# Designing a minibinder for a Fipvunavirus SprT-like protein

A tyrosine on a helix of the target, the SprT-like domain-containing protein from Fipvunavirus, offers a binder both a broad ring for packing and a hydroxyl for hydrogen bonding. The starting design, a 90-residue minibinder, meets it with its first and third helices.

Target sequence: MFYKKIHRLPIYDSHLFQVIVGDETDKINKAINQNQEDYFASCWRNSHGPRRLKCITIVLDPTDKNNLITAGIIAHECIHAKNMLFEKIGFKPKVDNDEAEAYFMEYLVNYVTDFVNKVREKEATLKDKKDGDTRE

Starting binder: SERLAEAAEELRGRFRINGTPVEELGEQAAELYAAAGESEYEEFDEEEDEDVEDRLPRVTLDTSGVSPEQALLASVRAAQVMREARRLAQ

Co-folded model of the target and the binder:
Amino acid sequence: MFYKKIHRLPIYDSHLFQVIVGDETDKINKAINQNQEDYFASCWRNSHGPRRLKCITIVLDPTDKNNLITAGIIAHECIHAKNMLFEKIGFKPKVDNDEAEAYFMEYLVNYVTDFVNKVREKEATLKDKKDGDTRE
Amino acid sequence: SERLAEAAEELRGRFRINGTPVEELGEQAAELYAAAGESEYEEFDEEEDEDVEDRLPRVTLDTSGVSPEQALLASVRAAQVMREARRLAQ
């Protein structure tokens, strides 16, 4: 499987935020300009497209037999994405005033979780059609 | 949520879509926010991927003289508005 969702963050020079859900390593490598043998859960800075736009990409592989994509895994990668953006914009998180960080994390986690759930629903539908199984 | 709305309101005049102040777009802003929100596809196509990014409306924020914290709060609110606008457009 290979599912991709991307959008422009409205903060600065159109930073892109991308989420890839899938296990097709060659397509993932091409999308984020990497040469890895596998992915489970990771966060990358990459150049996107021929114009090399600044992009932050979270990669999640829901097909890993040993590991599940949990809320904790999503939050783990979202912290990396948040820190990458904060570094680019010069924002230093403050322990005693964390509302901006908290809302940004809420946005990221909700965005990624929603997309992962849509992929799961689509894959479940495709599996049902392929199997032709009516025992359920 | 109150802090996000306050930041977005305070910086309202600094948001633009394709260079046009959001205040001047009126009700059309919701449609443009929905279109700016994302592209989604199952297969990677280098030609389509290249073109899609250029076709999306560009939401920008003028951050001159604005603290990074206020800009971030306002940007989170703009992202929420974009997501909600897309949800309603479906």
């Amino acid at each position: 499987m290979f599912y991709k969702k991307i959008h422009r963050l409205p903060i600065y020079d159109s930073h892109l935020f991308q989420v890839i859900v899938g296990d097709e390593t060659d397509k993932i490598n091409k999308a984020i300009n990497q040469n890895q043998e596998d992915y489970f859960a990771s966060c990358w800075r990459n150049s996107h497209g021929p114009r090399r736009l600044k992009c932050i990409t979270i990669v999640l592989d829901p097909t890993d037999k040993n590991n599940l994509i949990t809320a904790g895994i999503i939050a783990h990668e979202c912290i990396h994405a948040k820190n990458m953006l904060f570094e680019k914009i010069g924002f230093k998180p403050k322990v005693d005033n964390d509302e901006a960080e908290a809302y940004f994390m809420e946005y990221l986690v909700n965005y990624v979780t929603d997309f992962v759930n849509k992929v799961r629903e689509k894959e479940a539908t495709l599996k049902d059609k392929k199997d032709g199984d009516t025992r359920e | 949520s109150e802090r996000l709305a306050e930041a977005a309101e305070e910086l309202r005049g600094r948001f633009r879509i394709n260079g046009t102040p959001v205040e001047e777009l009126g009700e059309q802003a919701a449609e443009l926010y929905a279109a700016a929100g994302e592209s989604e596809y199952e297969e990677f196509d280098e030609e389509e991927d290249e073109d899609v990014e250029d076709r999306l409306p560009r939401v920008t924020l003028d951050t001159s003289g604005v603290s990074p914290e206020q800009a971030l709060l306002a940007s989170v609110r703009a992202a929420q508005v974009m997501r909600e606008a897309r949800r309603l457009a479906q």

That tyrosine is target Tyr103. Every structure and binding verdict here comes from prediction, not measurement. Each candidate changes the incumbent, the best binder so far. Residues belong to the binder unless identified as the target's.

## The third helix and third strand

Q: Val76, on the third helix, rests against target Tyr103 and Phe104. If we make V76A, do we lose predicted affinity?

A: Yes, predicted affinity falls, and no reliable bound structure emerges. Alanine is probably too small to fill the space against these rings.

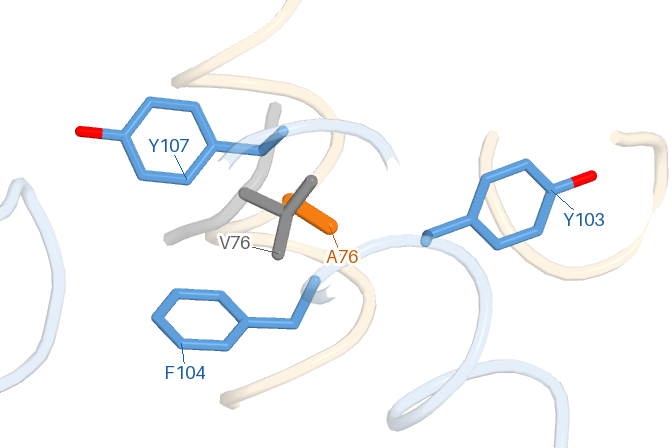
V76A, with the old side chain in gray, the new in orange, and target Tyr103, Phe104 and Tyr107 in blue. Only one of the repeated predictions is pictured each time, with dashes for its possible hydrogen bonds; the text counts only contacts that most of the models share.

Q: Thr60, on the third strand, grazes target Pro10. Imagine a candidate differing from the incumbent only by T60L. How would its predicted affinity compare?

A: It is predicted to be lower, and the binder's placement becomes uncertain. So faint an original contact does not explain the loss.

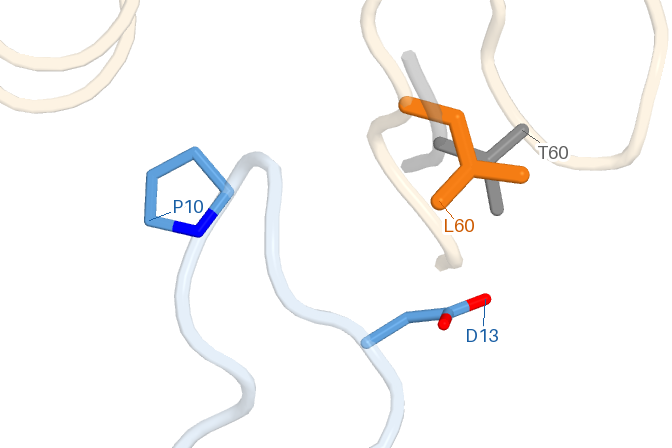
T60L beside target Pro10 and Asp13.

Q: Ser1's backbone hydrogen-bonds to target Tyr103, loop residue Thr63 brushes target Ile11 and Tyr12, and Val76 meets target Tyr103 and Phe104. Might S1L+T63V+V76L be expected to bind more poorly?

A: No; predicted binding is similar, so the incumbent stays. Leu1 keeps the backbone bond, Val63 leans on target Tyr12, and Leu76 additionally reaches target Tyr107. Position 76 apparently accepts a somewhat larger aliphatic side chain.

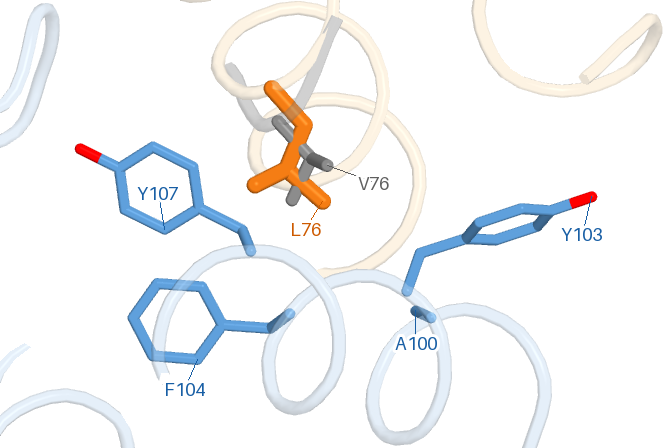
V76L among target Ala100, Tyr103, Phe104 and Tyr107.

Q: Glu69, on the third helix, lies against target Phe91 and hydrogen-bonds to target Asn97. Does E69D reduce computed affinity?

A: No, computed affinity holds, and the change is not kept. Asp69 still contacts target Phe91 and forms a salt bridge with target Lys94, perhaps an even trade for the hydrogen bond.

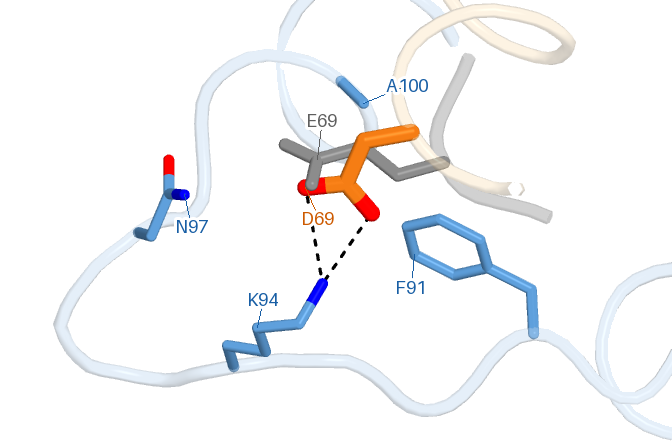
E69D near target Phe91, Lys94 and Asn97.

## The acidic stretch and the helical face

Q: In the loops flanking the second strand, Ser39 pairs backbones with target Ile6, and Glu46 salt-bridges target Lys30. Is this binder improved by S39D+E46D?

A: It appears not; predicted binding is about level, and the incumbent stays. Asp39 only skims the target and Asp46 has no lasting partner. New packing may compensate: Asp51 against target Arg51, and Val52 against target Ile6 and Leu16.

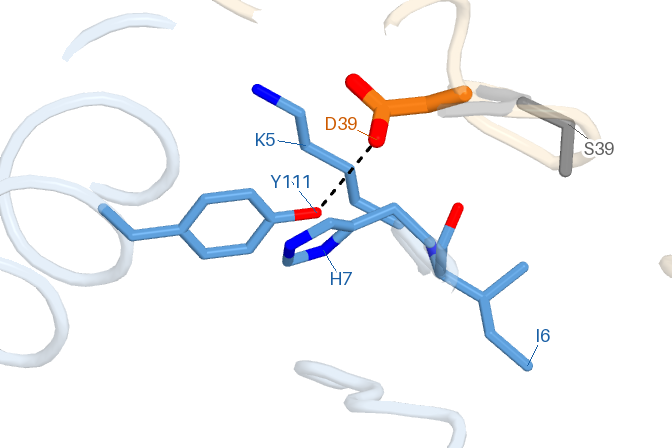
S39D alongside target Lys5, Ile6, His7 and Tyr111.

Q: Leu4, on the first helix, touches target Tyr103; Leu73, on the third, covers target Ala100; loop residue Leu56 has no regular partner. If we make L4V+L56E+L73N, do we lose predicted affinity?

A: Yes, predicted affinity drops, with no dependable docking arrangement. Shortening one interface leucine and making another polar plausibly weakens hydrophobic packing, though no single change can be blamed.

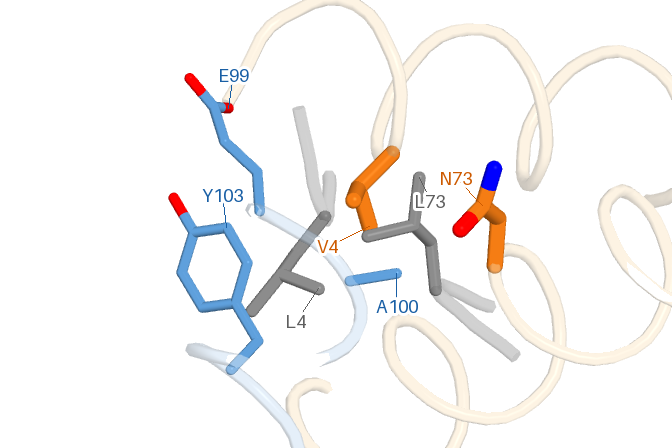
L73N and L4V with target Glu99, Ala100 and Tyr103.

Q: Loop residues Glu46 and Asp49 salt-bridge target Lys30 and Lys4 respectively, while helical Ala78 grazes target Pro10. Imagine the incumbent with only E46T+D49N+A78I added. How would its modelled affinity compare?

A: Modelled affinity is comparable, and nothing carries forward. Both bridges vanish, as does Pro68's packing against target Phe91, while Ile78 still only grazes its partner. These bridges seem dispensable, perhaps because water competes for the charges.

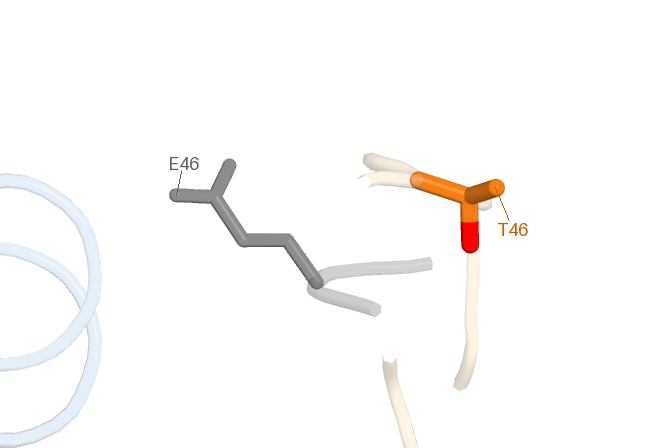
E46T, with the old binder overlaid on the new pose and no target residue close enough to draw.

Q: Loop residue Asp54 forms a salt bridge with target Arg51. Does D54A reduce predicted affinity?

A: No; predicted binding is similar, and Asp54 stays. Alanine loses the bridge, while Glu40 gains packing against target Lys5 and Ser75 hydrogen-bonds to the backbone of target Pro10. This bridge also looks optional.

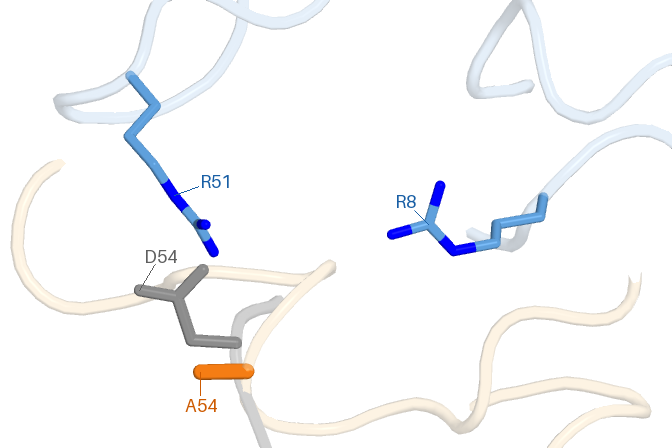
D54A near target Arg8 and Arg51.

Q: Tyr41, on the second strand, holds target Lys4 through packing and hydrogen bonds. Loop residue Glu50 rests on target Pro50, and Asp54 pairs with target Arg51. Does Y41E+E50V+D54M reduce computed affinity?

A: No, computed affinity is much as it was, so the incumbent remains. Glu41 salt-bridges target Lys118, Val50 brushes target Gly49, and Met54 lies along target Arg51. The new contacts may offset those lost.

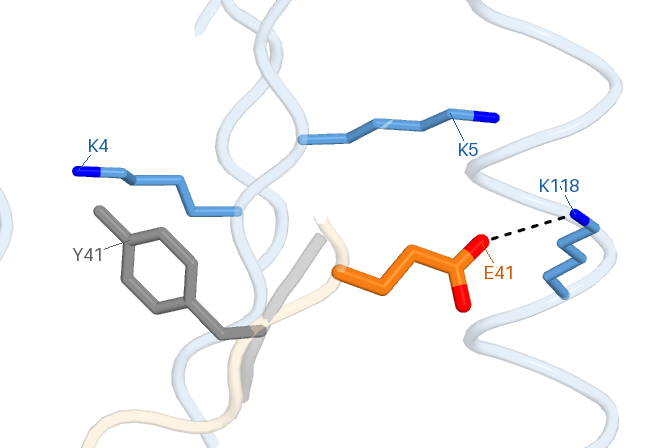
Y41E with target Lys4, Lys5 and Lys118.

## The target's proline loop and neighboring aromatics

Q: Leu56 lacks a consistent target contact, and Ala79, on the third helix, touches target Tyr107. Is this binder improved by L56Y+A79L?

A: It appears so; predicted binding strengthens, and this candidate becomes the incumbent. Tyr56 just reaches target Arg8, whereas Leu79 spans target Pro10 and Tyr107. Filling that nonpolar gap is a plausible cause, although the changes are not tested separately.

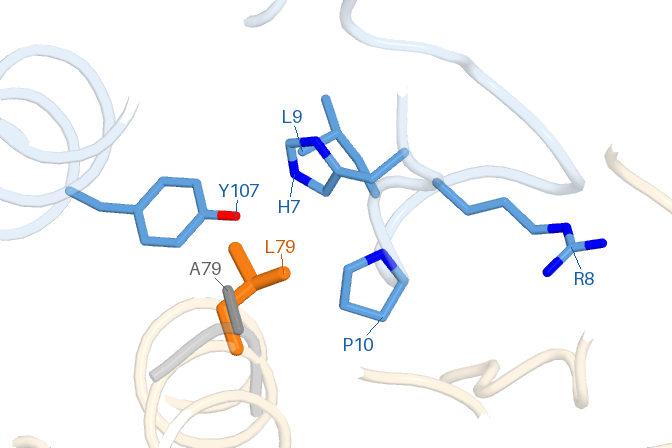
A79L among target His7, Arg8, Leu9, Pro10 and Tyr107.

Q: Strand residue Glu43 skims target Lys4, loop residue Arg58 lies against target Arg8, and Val76 meets target Tyr103 and Phe104. If we make E43L+R58G+V76F, do we lose predicted affinity?

A: Yes, predicted affinity falls steeply, and no convincing complex forms. Phenylalanine may crowd the target's rings, glycine may loosen the loop, and leucine removes a charge near a target lysine. Their effects cannot be separated.

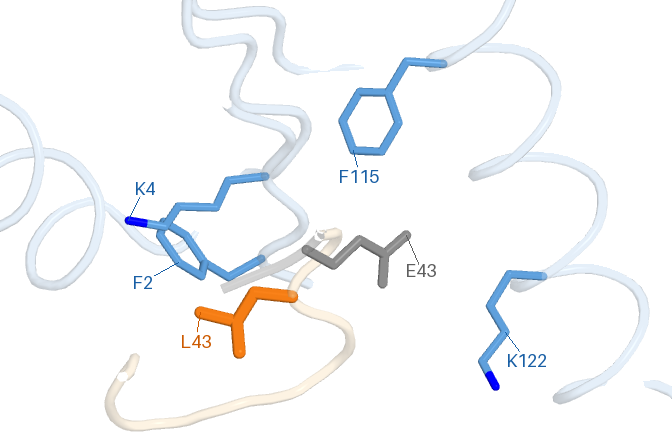
E43L near target Phe2, Lys4, Phe115 and Lys122.

Q: Tyr56 brushes target Arg8. On the third helix, Ala71 has no stable partner and Ser75 contacts target Ile11. Imagine a candidate differing only by Y56L+A71Q+S75A. How would its predicted affinity compare?

A: Predicted affinity is higher, making this the incumbent. The restored Leu56 meets target His7, Gln71 lightly touches target Ile11 and Tyr12, and Ala75 nestles against both. Val59 now pairs backbones with target Ile11, and Leu72's backbone hydrogen-bonds to target Tyr12. Together, the changes seem to seat the binder more snugly on this hydrophobic loop.

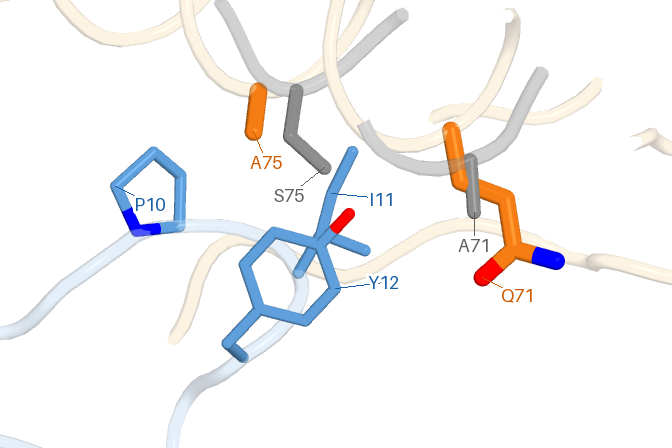
S75A and A71Q facing target Pro10, Ile11 and Tyr12.

## The binder's loops and the start of its third helix

Q: Asp54 still salt-bridges target Arg51. Might the D54Y candidate be expected to bind more poorly?

A: Yes, poorer binding is expected. Tyr54 hydrogen-bonds to the backbone of target His48 and contacts target Leu53, but packing disappears elsewhere, including Leu73's against target Tyr103. Since alanine and methionine are tolerated in earlier candidates, the bulky ring is a likelier cause than the missing bridge.

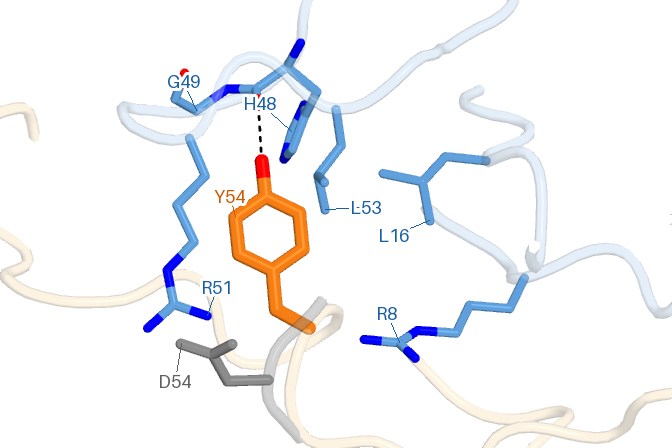
D54Y among target His48, Gly49, Arg51 and Leu53.

Q: Ala36, on the second helix, grazes target His7. Leu72 sits among target Tyr12, Phe86, Phe91, Ala100 and Phe104. Does A36I+L72I reduce computed affinity?

A: Yes, it sharply reduces computed affinity. Ile36 has no lasting contact. Ile72 gains target Ile89 but loses both packing and hydrogen bonding with target Tyr12, and Ser39 unpairs from target Ile6. Isoleucine branches close to the backbone and may fit this pocket poorly, though A36I could also contribute.

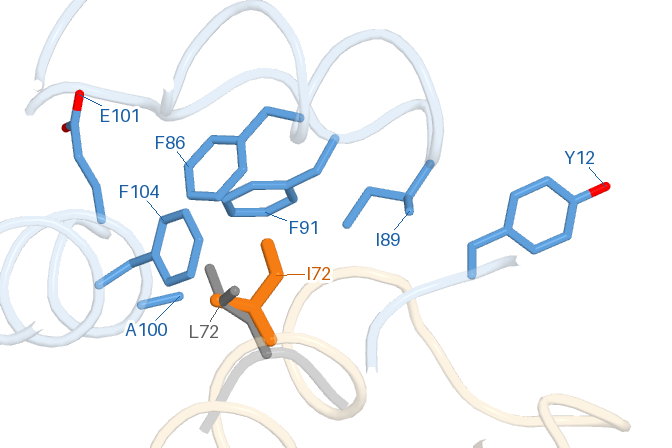
L72I surrounded by target Tyr12, Phe86, Ile89, Phe91 and Phe104.

Q: Loop residue Glu40 touches target Lys5 and Phe115, Glu50 touches target Pro50, and Leu61, on the third strand, leans on target Ile11. Is this binder improved by E40Q+E50R+L61F?

A: It appears not; predicted binding worsens greatly. Gln40 retains only target Phe115, Arg50 keeps target Pro50, and Phe61 leaves target Ile11 to skim target Pro10. Backbone pairing with target Ile6 and Ile11 breaks. The larger ring may displace the strand, but the charge changes could matter too.

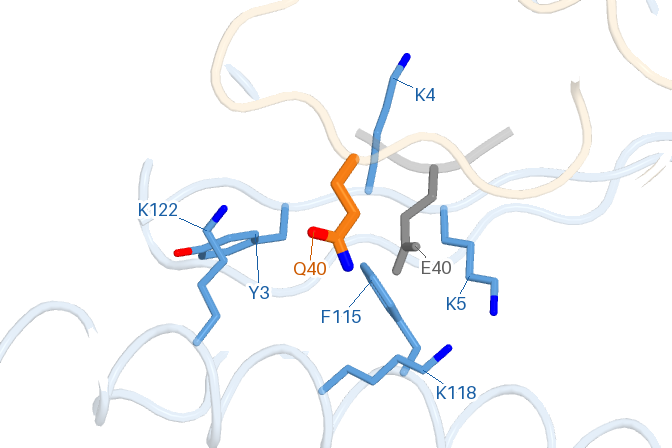
E40Q near target Lys4, Lys5, Phe115 and Lys118.

Q: Glu40 contacts target Lys5 and Phe115. Early in the third helix, Pro68 and Glu69 rest on target Phe91, and Glu69 salt-bridges target Lys94. If we make E40D+P68Q+E69F, do we lose predicted affinity?

A: Yes, the predicted loss is large, and the binder cannot be placed reliably. Removing the rigid proline and its charged neighbor may unsettle this end of the helix, although E40D remains a possible contributor.

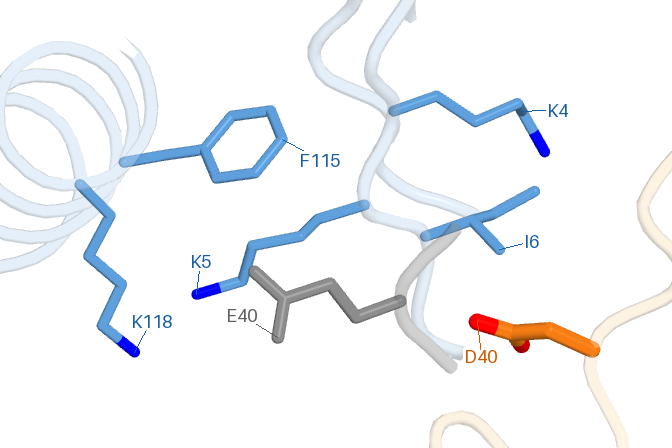
E40D, overlaid on the earlier design's pose, near target Lys4, Lys5, Ile6 and Phe115.

Q: Loop residue Glu24 makes no persistent contact with the target. Imagine a candidate differing only by E24D. How would its modelled affinity compare?

A: Modelled affinity is higher, and this becomes the incumbent. Asp24 likewise has no regular partner. Elsewhere, Glu40 gains a salt bridge with target Lys5, Glu46 loses its bridge to target Lys30, and Met82 shifts from target Pro10 to target His7. These contacts do not clearly explain the gain.

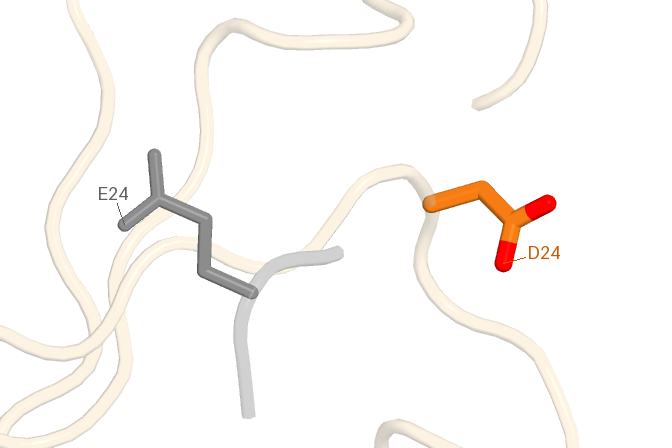
E24D, with the old binder overlaid on the new pose and no target residue near enough to show.

Q: Arg58 lies against target Arg8, despite their like charges, and salt-bridges target Asp13. Might R58D be expected to bind more poorly?

A: Yes, far poorer binding is expected, with no trustworthy bound structure. Although aspartate could attract target Arg8, it probably sacrifices arginine's long packing surface and repels target Asp13.

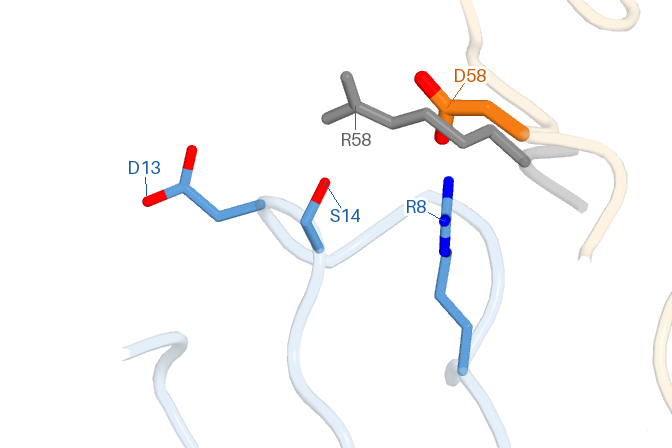
R58D beside target Arg8, Asp13 and Ser14.

Q: Leu4 rests on target Tyr103, Asp54 pairs with target Arg51, and Arg58 engages target Arg8 and Asp13. Does L4F+D54W+R58N reduce computed affinity?

A: Yes, computed affinity drops heavily. Phe4 moves to target Glu99 and Ala100, and Trp54 lies against target Arg51. Asn58 still touches target Arg8 but trades its salt bridge for a hydrogen bond to target Ser14. Leu72 also loses its bond to target Tyr12. The result fits earlier losses at positions 54 and 58 without isolating either.

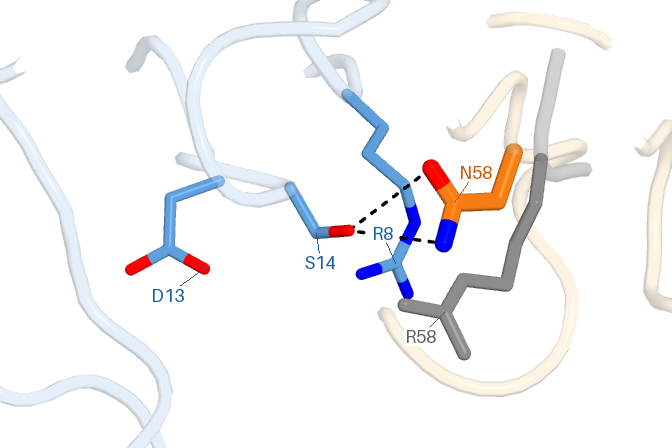
R58N with target Arg8, Asp13 and Ser14.

## The whole interface

The best design carries E24D+A71Q+S75A+A79L, with position 56 back to leucine. It is predicted to bind far better than the start, through a confidently modelled interface.

Final binder: SERLAEAAEELRGRFRINGTPVEDLGEQAAELYAAAGESEYEEFDEEEDEDVEDRLPRVTLDTSGVSPEQQLLAAVRALQVMREARRLAQ

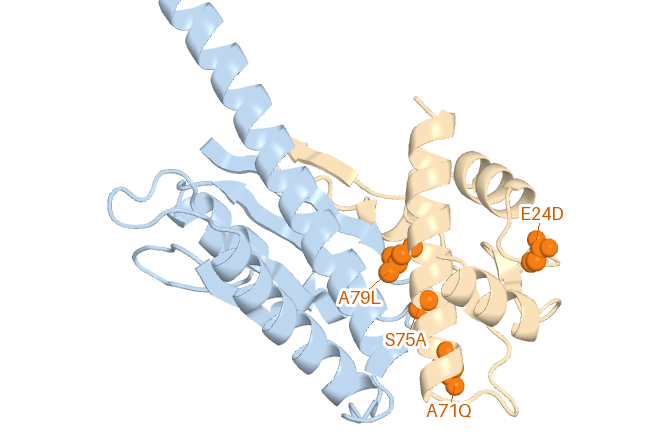
The final complex, with the target pale blue, the binder pale orange, and side chains that differ from the start as orange spheres.

The predictions favor a third helix that presents aliphatic side chains to the target's aromatic surface. Leu72 fills the pocket beside target Tyr12, and Leu73 joins the first helix's Leu4 against target Tyr103. Position 76 suits valine and appears to tolerate leucine. Small Ala75 against target Ile11 and Tyr12, and larger Leu79 between target Pro10 and Tyr107, each arrive within a favorable combination.

Along the target's proline loop, the predictions favor backbone pairing by Val59, packing by Leu61, and a long, positive Arg58 that reaches target Asp13. Salt bridges from positions 46, 49 and 54 seem less important, while Asp24 is favored for unclear reasons.

The predictions argue against alanine at 76, leucine at 60, tyrosine at 54 and charge reversal at 58. With less certainty, because these changes come in groups, they also discourage isoleucine at 72, a polar residue at 73, phenylalanine at 61 or 76, and replacing Pro68 and Glu69 together.